Engineer: The target is the urease accessory protein UreD from Nocardioides.

Target sequence: MRTRTRTEVRSSHLRAFRLDDERVALVPEQAVLLAGDHVTVRVRVDAGERLRLVEPGGTVAYAMRGLDARWDVEIEVEPGGALAWDAEPFVVADGADVHRGLRVEAGGAVSLRETLVLGRSGEGPGRLRTRTDVTRAGVPLLVEELDSGVGLGGHRVLDQVLHLGTDCARDGMRLESGDCLHRWLGGAVHESRLYSSSPSPE

Starting nanobody, numbered sequentially along the chain: QVQLQESGGGLVQPGGSLRLSCAASGSISSMDVAGWYRQAPGKQREPVAISGRGGRTYYAEPVKGRFTISRDNAQNKVYLQMNSLKPEDTAVYYCWLLSYERKSFSWGQGTQVTVSS

Computed backbone of the complex, before any changes:
């Protein structure tokens, strides 16, 4: 059925399953993440709409024998709209080489949980490079690049929640805009201080 | 290659119950994500229930509280317990499976559920 609201979730490799008026599940339609893949996810939330994205299975990037792969997410939330995305862990296995891009136009409220894991149990870490660009009405709020080779201090897990246009917990890192980022680095996901936190659309 | 076969469909009166079963054939020690879709005549397939990582379950709004998804990873089976059935639940029900080890997404053949007096 074609919607008239322009709230939509599109992807090159994932299937969007609408669960109810507010929730959409993302599930791969084919094997991901493999050498040469370029997975895209585009999310738009219209004014007055609320969207919660869930990922029932998460993602593993496998060894790529010298090739790489890309995972690019673009998010646009109109003023008065709200998005919550509590992503399952994204695992970069030994031998994988992944570039992750995140671009967010935060006209409305956005809460994003990302859990990035370097290597499965008992193996070495994969290579992960990220770039995050967040804007509001064209004004940059956050521009950050991370490289697992130099930026994570040997930790295997980066767990973080980004809150844009919504209330922040007191102990988060406050951005110039008044938005916040909560970040934990460590060895295992279950040890994260953020483990029980879940974004909610406002 | 993973093959899925549903069973347990049939004709039932409103308010009744059915238990659908889905057997996966293949060499997978565990299923990563499994679920059920349904398709009524003349309509697009719609999600019903998902069993995800960590034992989390997700249900479409029309079935929440009435349907329960479960699975037996040792026997490679997925189940859908359907209670308080309504005529609008009449559809062909399809199971599906995502396996990261097999790097595959598979659909079953479907089983008919008819809720009618």
């Amino acid at each position: 059925m074609r919607t008239r609201t322009r709230t939509e979730v599109r992807s090159s490799h994932l299937r969007a399953f609408r669960l109810d008026d507010e929730r959409v599940a993302l599930v791969p339609e084919q094997a991901v993440l493999l050498a040469g893949d370029h997975v895209t996810v585009r999310v738009r939330v219209d004014a007055g709409e609320r969207l919660r994205l869930v990922e029932p299975g998460g993602t593993v990037a496998y060894a790529m024998r010298g090739l790489d792969a890309r995972w690019d997410v673009e998010i646009e939330v109109e003023p008065g709209g709200a998005l919550a995305w509590d992503a399952e862990p994204f695992v970069v296995a030994d031998g994988a080489d992944v570039h992750r891009g995140l671009r967010v136009e935060a006209g409305g409220a956005v809460s994003l949980r990302e859990t990035l894991v370097l290597g499965r149990s008992g193996e070495g870490p994969g290579r992960l490079r990220t770039r995050t660009d967040v804007t509001r009405a064209g004004v940059p709020l956050l521009v950050e690049e991370l490289d697992s080779g130099v930026g994570l201090g040997g930790h295997r897990v980066l767990d973080q929640v980004l809150h844009l246009g919504t209330d922040c917990a007191r102990d988060g890192m406050r951005l110039e805009s008044g938005d916040c980022l909560h970040r934990w680095l460590g060895g295992a996901v279950h040890e994260s201080r953020l483990y029980s936190s879940s974004p909610s659309p406002e | 290659q993973v093959q899925l076969q549903e069973s347990g469909g049939g004709l039932v009166q409103p308010g009744g119950s059915l238990r659908l079963s889905c057997a996966a054939s293949g060499s997978i020690s565990s299923m990563d994500v499994a679920g059920w879709y349904r398709q009524a005549p003349g309509k697009q397939r719609e999600p019903v229930a998902i069993s995800g990582r960590g034992g989390r379950t997700y249900y479409a709004e029309p079935v929440k509280g009435r349907f329960t998804i479960s699975r037996d990873n040792a026997q490679n089976k997925v189940y859908l317990q359907m209670n308080s059935l309504k005529p609008e639940d009449t559809a062909v029900y399809y199971c599906w499976l995502l396996s990261y080890e097999r790097k595959s997404f598979s659909w079953g053949q479907g089983t008919q559920v008819t809720v009618s007096s």

Analyst: All structures and binding effects here are computed predictions, not experimental results.

Engineer: What does Tyr58→Phe in the binder's CDR2 do?

Analyst: It is predicted to be harmless, with no clear gain. Either ring rests against the target's Leu19, Val54 and Pro56, so the hydroxyl seems dispensable. The binder's Ile50 also picks up target Phe17, but the starting design remains the parent sequence.

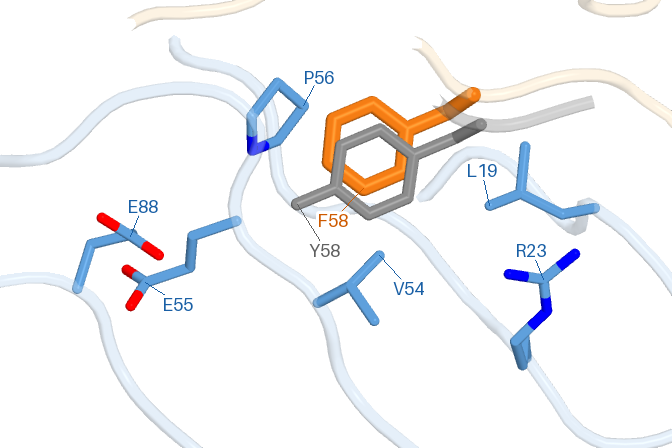
Tyr58→Phe near target Leu19, Val54 and Pro56, with the old side chain gray, the new one orange and target residues blue. Only one of the repeated predictions is pictured each time, with dashes for its possible hydrogen bonds; the description keeps to bonds found in a majority of the models.

Engineer: And Ile50→Tyr, also in CDR2?

Analyst: Predicted binding is weaker. Isoleucine lies against target Pro56, whereas tyrosine meets target Pro28 and the nanobody docks differently. The larger ring may not fit the original arrangement, and it is not kept.

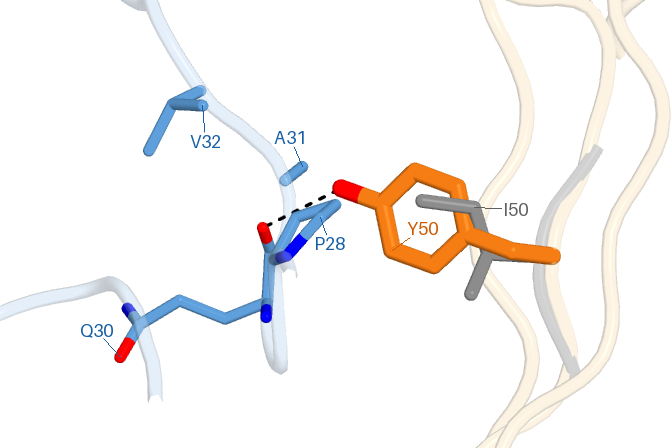
Ile50→Tyr, with the old binder laid onto the new pose, near target Pro28, Gln30, Ala31 and Val32.

Engineer: What about Tyr58→Asn?

Analyst: The modelled interface deteriorates sharply, and the binder can no longer be placed reliably. Small, polar asparagine is probably a poor replacement for a ring covering the target's nonpolar Leu19, Val54 and Pro56. Tyrosine stays.

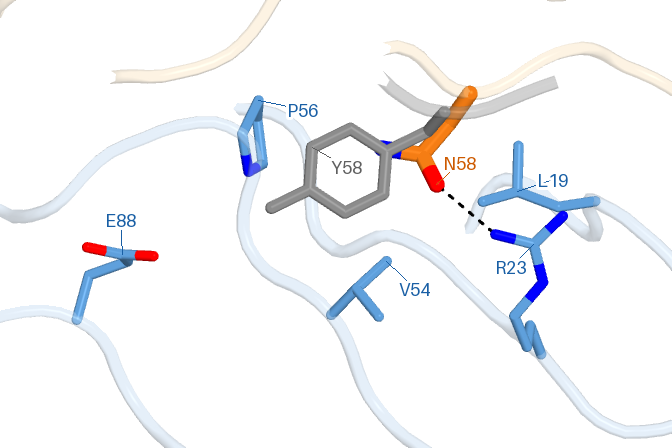
Tyr58→Asn beside target Leu19, Val54 and Pro56.

Engineer: Suppose Gly52→Tyr and Tyr58→Leu are made together in CDR2.

Analyst: The pair is predicted to be very harmful and is dropped. Gly52 only grazes target Pro56, so a tyrosine there might crowd it, while leucine removes the ring at 58. With no dependable pose and two substitutions, neither can be singled out.

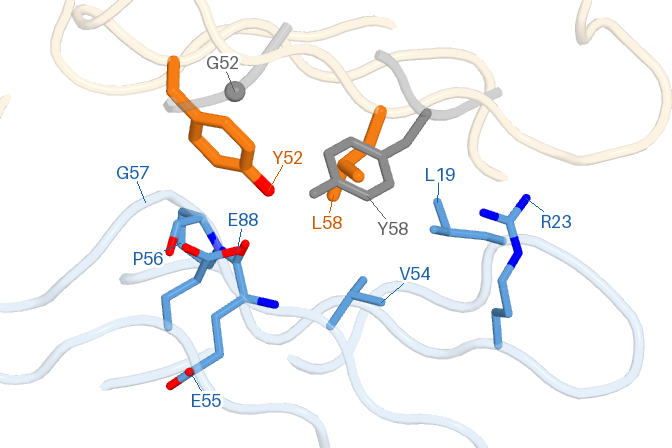
Gly52→Tyr and Tyr58→Leu near target Leu19, Val54, Pro56 and Gly57.

Engineer: How about Ile50→Tyr with Tyr100→Phe in CDR3?

Analyst: This design is predicted to bind far more weakly, and its placement is uncertain. The parent's Tyr100 hydrogen-bonds to the backbone of target Gly58, which a phenylalanine side chain cannot do. That may compound the predicted cost of Ile50→Tyr alone. Neither is retained.

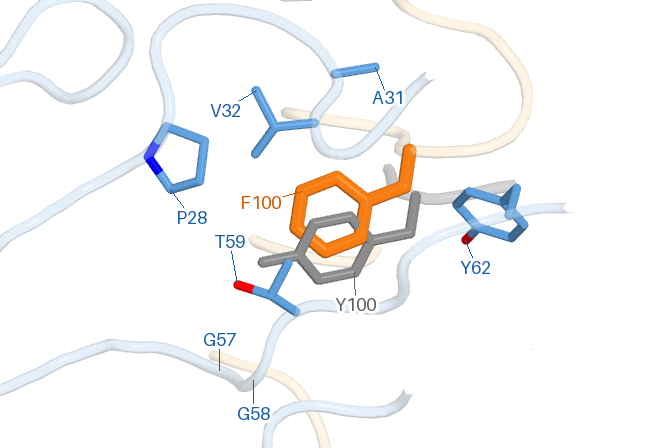
Tyr100→Phe, from the design that also has Ile50→Tyr, near target Gly57, Gly58 and Tyr62.

Engineer: What happens with Ser99→Asp in CDR3?

Analyst: Predicted binding is much stronger, and this becomes the parent sequence. Serine has no consistent target contact and aspartate only brushes target Tyr62, so direct contacts do not explain the gain. Elsewhere, the binder's Tyr100 adds a backbone hydrogen bond to Tyr62, and its framework Pro47 and Ala60 reach target Arg15 and Phe17 respectively, while its Arg53 leaves target Gly57. Aspartate may be favoring a better-fitting CDR3 shape.

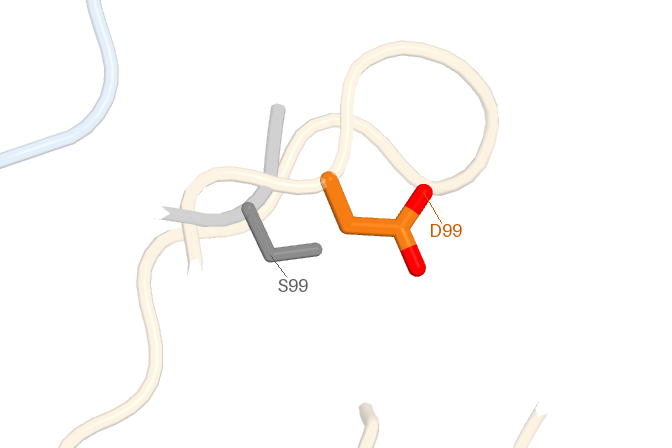
Ser99→Asp, with no target residue close enough to be drawn.

Engineer: On that parent, what do Tyr58→Ile and CDR3's Leu98→Ile give?

Analyst: The modelled interface deteriorates greatly. Ile58 keeps target Leu19 and Pro56 but loses Val54, and Ile98 has only a glancing contact with target Pro28, which leucine sat against. Both nonpolar contacts thin out, so either substitution could be responsible. The parent is unchanged.

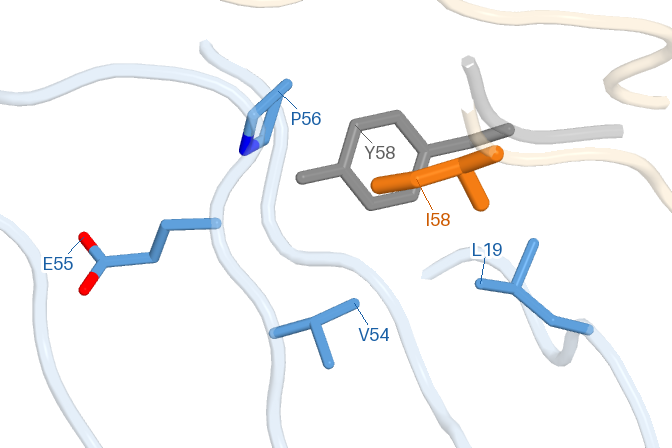
Tyr58→Ile, from the design that also has Leu98→Ile, near target Leu19, Val54 and Pro56.

Engineer: And Arg53→Lys in CDR2?

Analyst: It is predicted to bind more weakly, so arginine stays. The charge survives, as does the hydrogen bond between this residue's backbone and that of target Pro56. Lysine, however, lies against target Gly57 instead of Pro89, and the binder's Tyr37 loses target Glu29. A few new contacts appear elsewhere, but arginine's longer reach and flat tip may suit this site better.

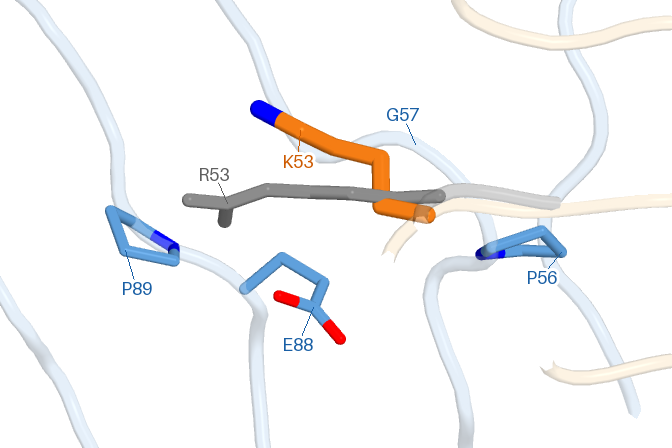
Arg53→Lys among target Pro56, Gly57, Glu88 and Pro89.

Engineer: What does Tyr58→Val do?

Analyst: Predicted binding is far weaker. Of the ring's three target partners, valine keeps only Leu19, and the binder's Val33 also comes off Pro56. New hydrogen bonds to the backbone of target Gly57 do not compensate. Valine is hydrophobic but apparently too short to span the patch, and it is discarded.

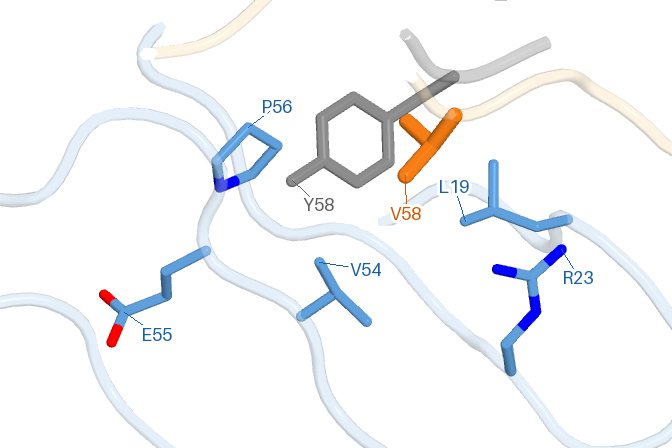
Tyr58→Val near target Leu19, Val54 and Pro56.

Engineer: How does Tyr100→Leu fare?

Analyst: It is predicted to be very harmful, so tyrosine remains. The backbone hydrogen bond to target Tyr62 persists, but leucine loses the bond to target Gly58 and the close fit against Gly58 and Val60. The binder's Arg45 and Pro47 also let go of target Arg15. A purely nonpolar side chain seems ill suited to this stretch of exposed backbone.

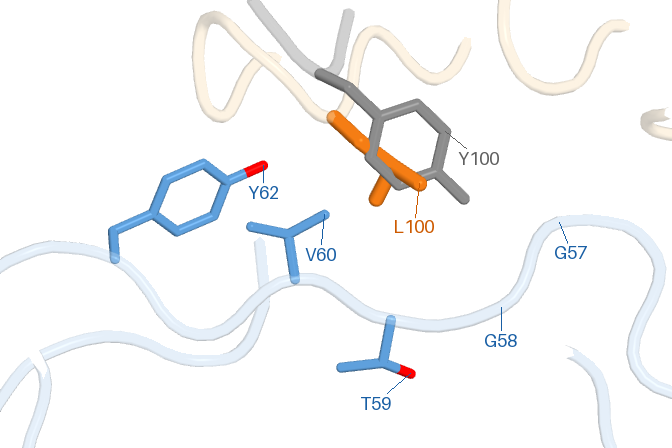
Tyr100→Leu near target Gly58, Val60 and Tyr62.

Engineer: What about Tyr58→Phe again, now with Asp99 present?

Analyst: Here it is predicted to bind more tightly and becomes the parent sequence. The ring still covers target Leu19, Val54 and Pro56. The binder's Arg56 gains hydrogen bonds to the backbone of target Glu55 and Pro56, though its Tyr37 loses target Glu29. Removing the hydroxyl may let Arg56 settle closer. The same substitution was neutral earlier, so its value appears to depend on the surrounding sequence.

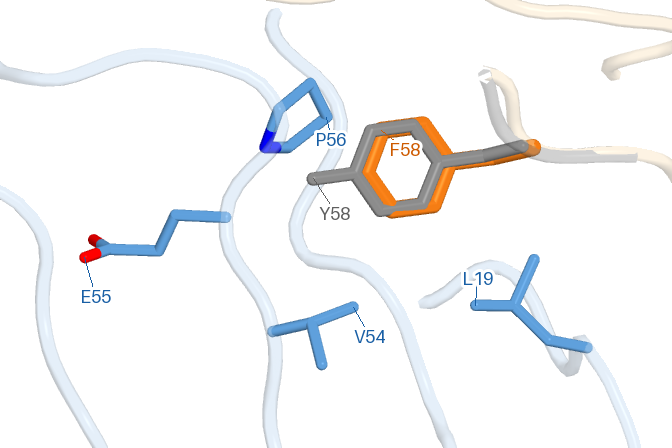
Tyr58→Phe beside target Leu19, Val54, Glu55 and Pro56.

Engineer: And Phe58→Trp?

Analyst: The modelled interface deteriorates substantially, and phenylalanine stays. Tryptophan touches the same three target residues, but the binder's Arg56 loses both hydrogen bonds to the target backbone, and its Glu61 ends up near the like-charged target Asp20. The bulkier double ring probably disturbs its neighbors.

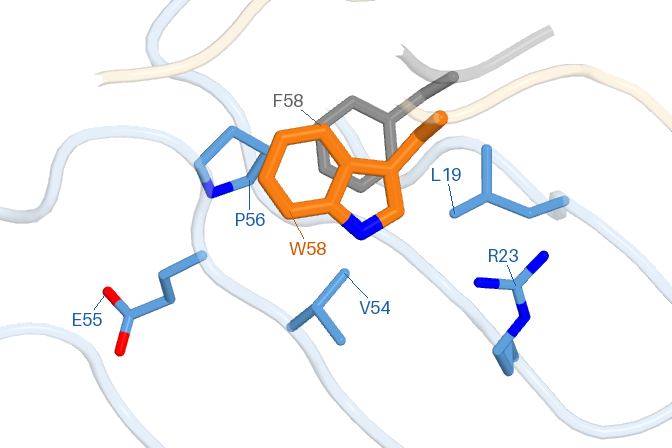
Phe58→Trp near target Leu19, Val54, Glu55 and Pro56.

Engineer: What comes of Val33→Ile in CDR1 with Lys103→Gly in CDR3?

Analyst: Together they are predicted to be helpful, and both enter the parent sequence. Isoleucine's extra carbon extends the contact from target Pro56 to Gly57. Glycine gives up lysine's contact with target Tyr62, just skimming it and Ala31, but may let the loop adjust. The binder's Glu101 gains a backbone hydrogen bond to target Arg120, and its Tyr37 regains target Glu29. The credit cannot be divided between the substitutions.

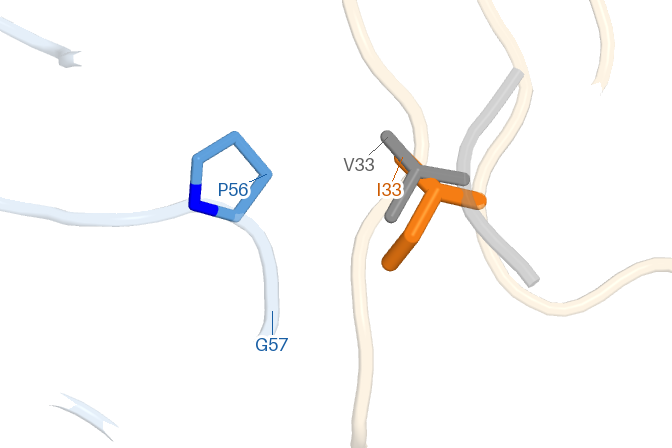
Val33→Ile, from the design that also has Lys103→Gly, beside target Pro56 and Gly57.

Engineer: What about Tyr100→Gln?

Analyst: Predicted binding is about the same, so the parent keeps tyrosine. Glutamine loses the ring's snug contact with target Gly58 and Val60, yet preserves the hydrogen bonds to both Gly58 and Tyr62. Its amide can donate a hydrogen bond as the hydroxyl does, which suggests that this matters more than the ring.

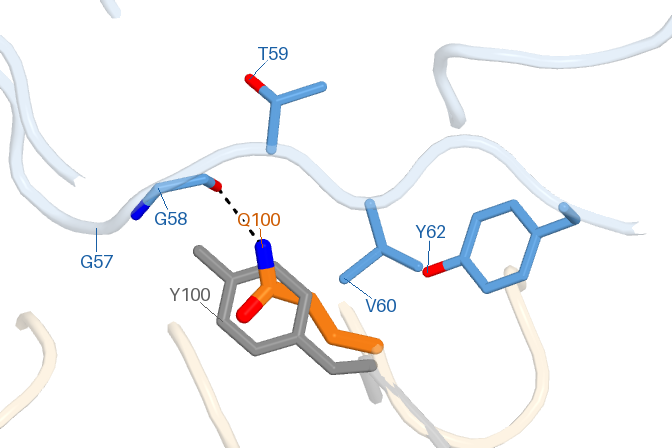
Tyr100→Gln near target Gly58, Val60 and Tyr62.

Engineer: And Tyr100→Phe on its own?

Analyst: It is predicted to bind more weakly and is not adopted. The ring lies along target Gly57, Gly58 and Val60, and the backbone bond to Tyr62 holds, but the hydrogen bond to Gly58 disappears. The binder's Arg56 also loses its bonds to target Glu55 and Pro56. With the leucine and glutamine designs, this points to a need for a polar tip at 100.

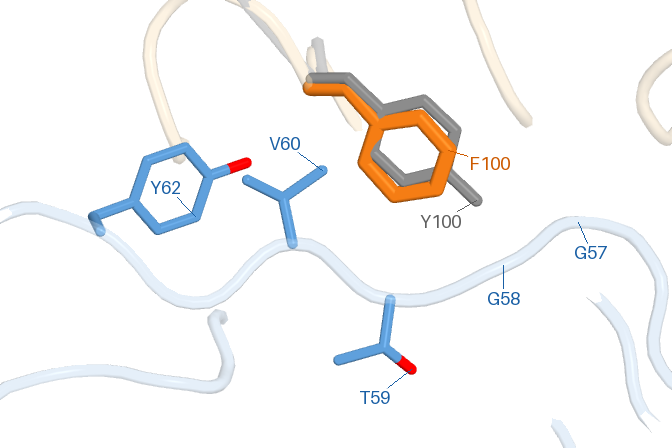
Tyr100→Phe near target Gly57, Gly58, Val60 and Tyr62.

Engineer: Which design comes out best overall?

Analyst: The one carrying Val33→Ile, Tyr58→Phe, Ser99→Asp and Lys103→Gly. It is predicted to bind far more tightly than the starting design, with a confidently modelled interface.

Final sequence: QVQLQESGGGLVQPGGSLRLSCAASGSISSMDIAGWYRQAPGKQREPVAISGRGGRTFYAEPVKGRFTISRDNAQNKVYLQMNSLKPEDTAVYYCWLLDYERGSFSWGQGTQVTVSS

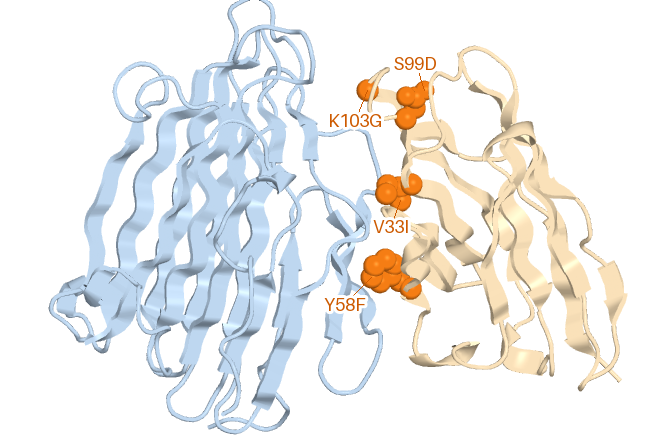
The whole final complex, with the target pale blue, the binder pale orange and side chains that differ from the start shown as orange spheres.

Engineer: So what does this target want from a binder?

Analyst: The predictions favor close nonpolar contact around target Pro56, supplied by the binder's Ile33, Ile50 and Phe58. Position 58 does best with a single aromatic ring spanning target Leu19, Val54 and Pro56. Beside it, the binder's Arg53 and Arg56 both hydrogen-bond to the target backbone and form salt bridges with target Glu88.

In CDR3, the predictions favor aspartate at 99, probably for an indirect effect, and a hydrogen-bond donor at 100, tyrosine or glutamine, that reaches the backbone of target Gly58. Glycine at 103 is supported only alongside Ile33. The binder's Trp96 and Phe105 cover the target from Val27 to Ala31, and its Pro47 and Ala60 meet target Phe17, though no design varies those positions.

The choices to avoid, by these predictions, are small or aliphatic side chains or tryptophan at 58, tyrosine at 50, lysine in place of Arg53, and a side chain at 100 that cannot donate a hydrogen bond.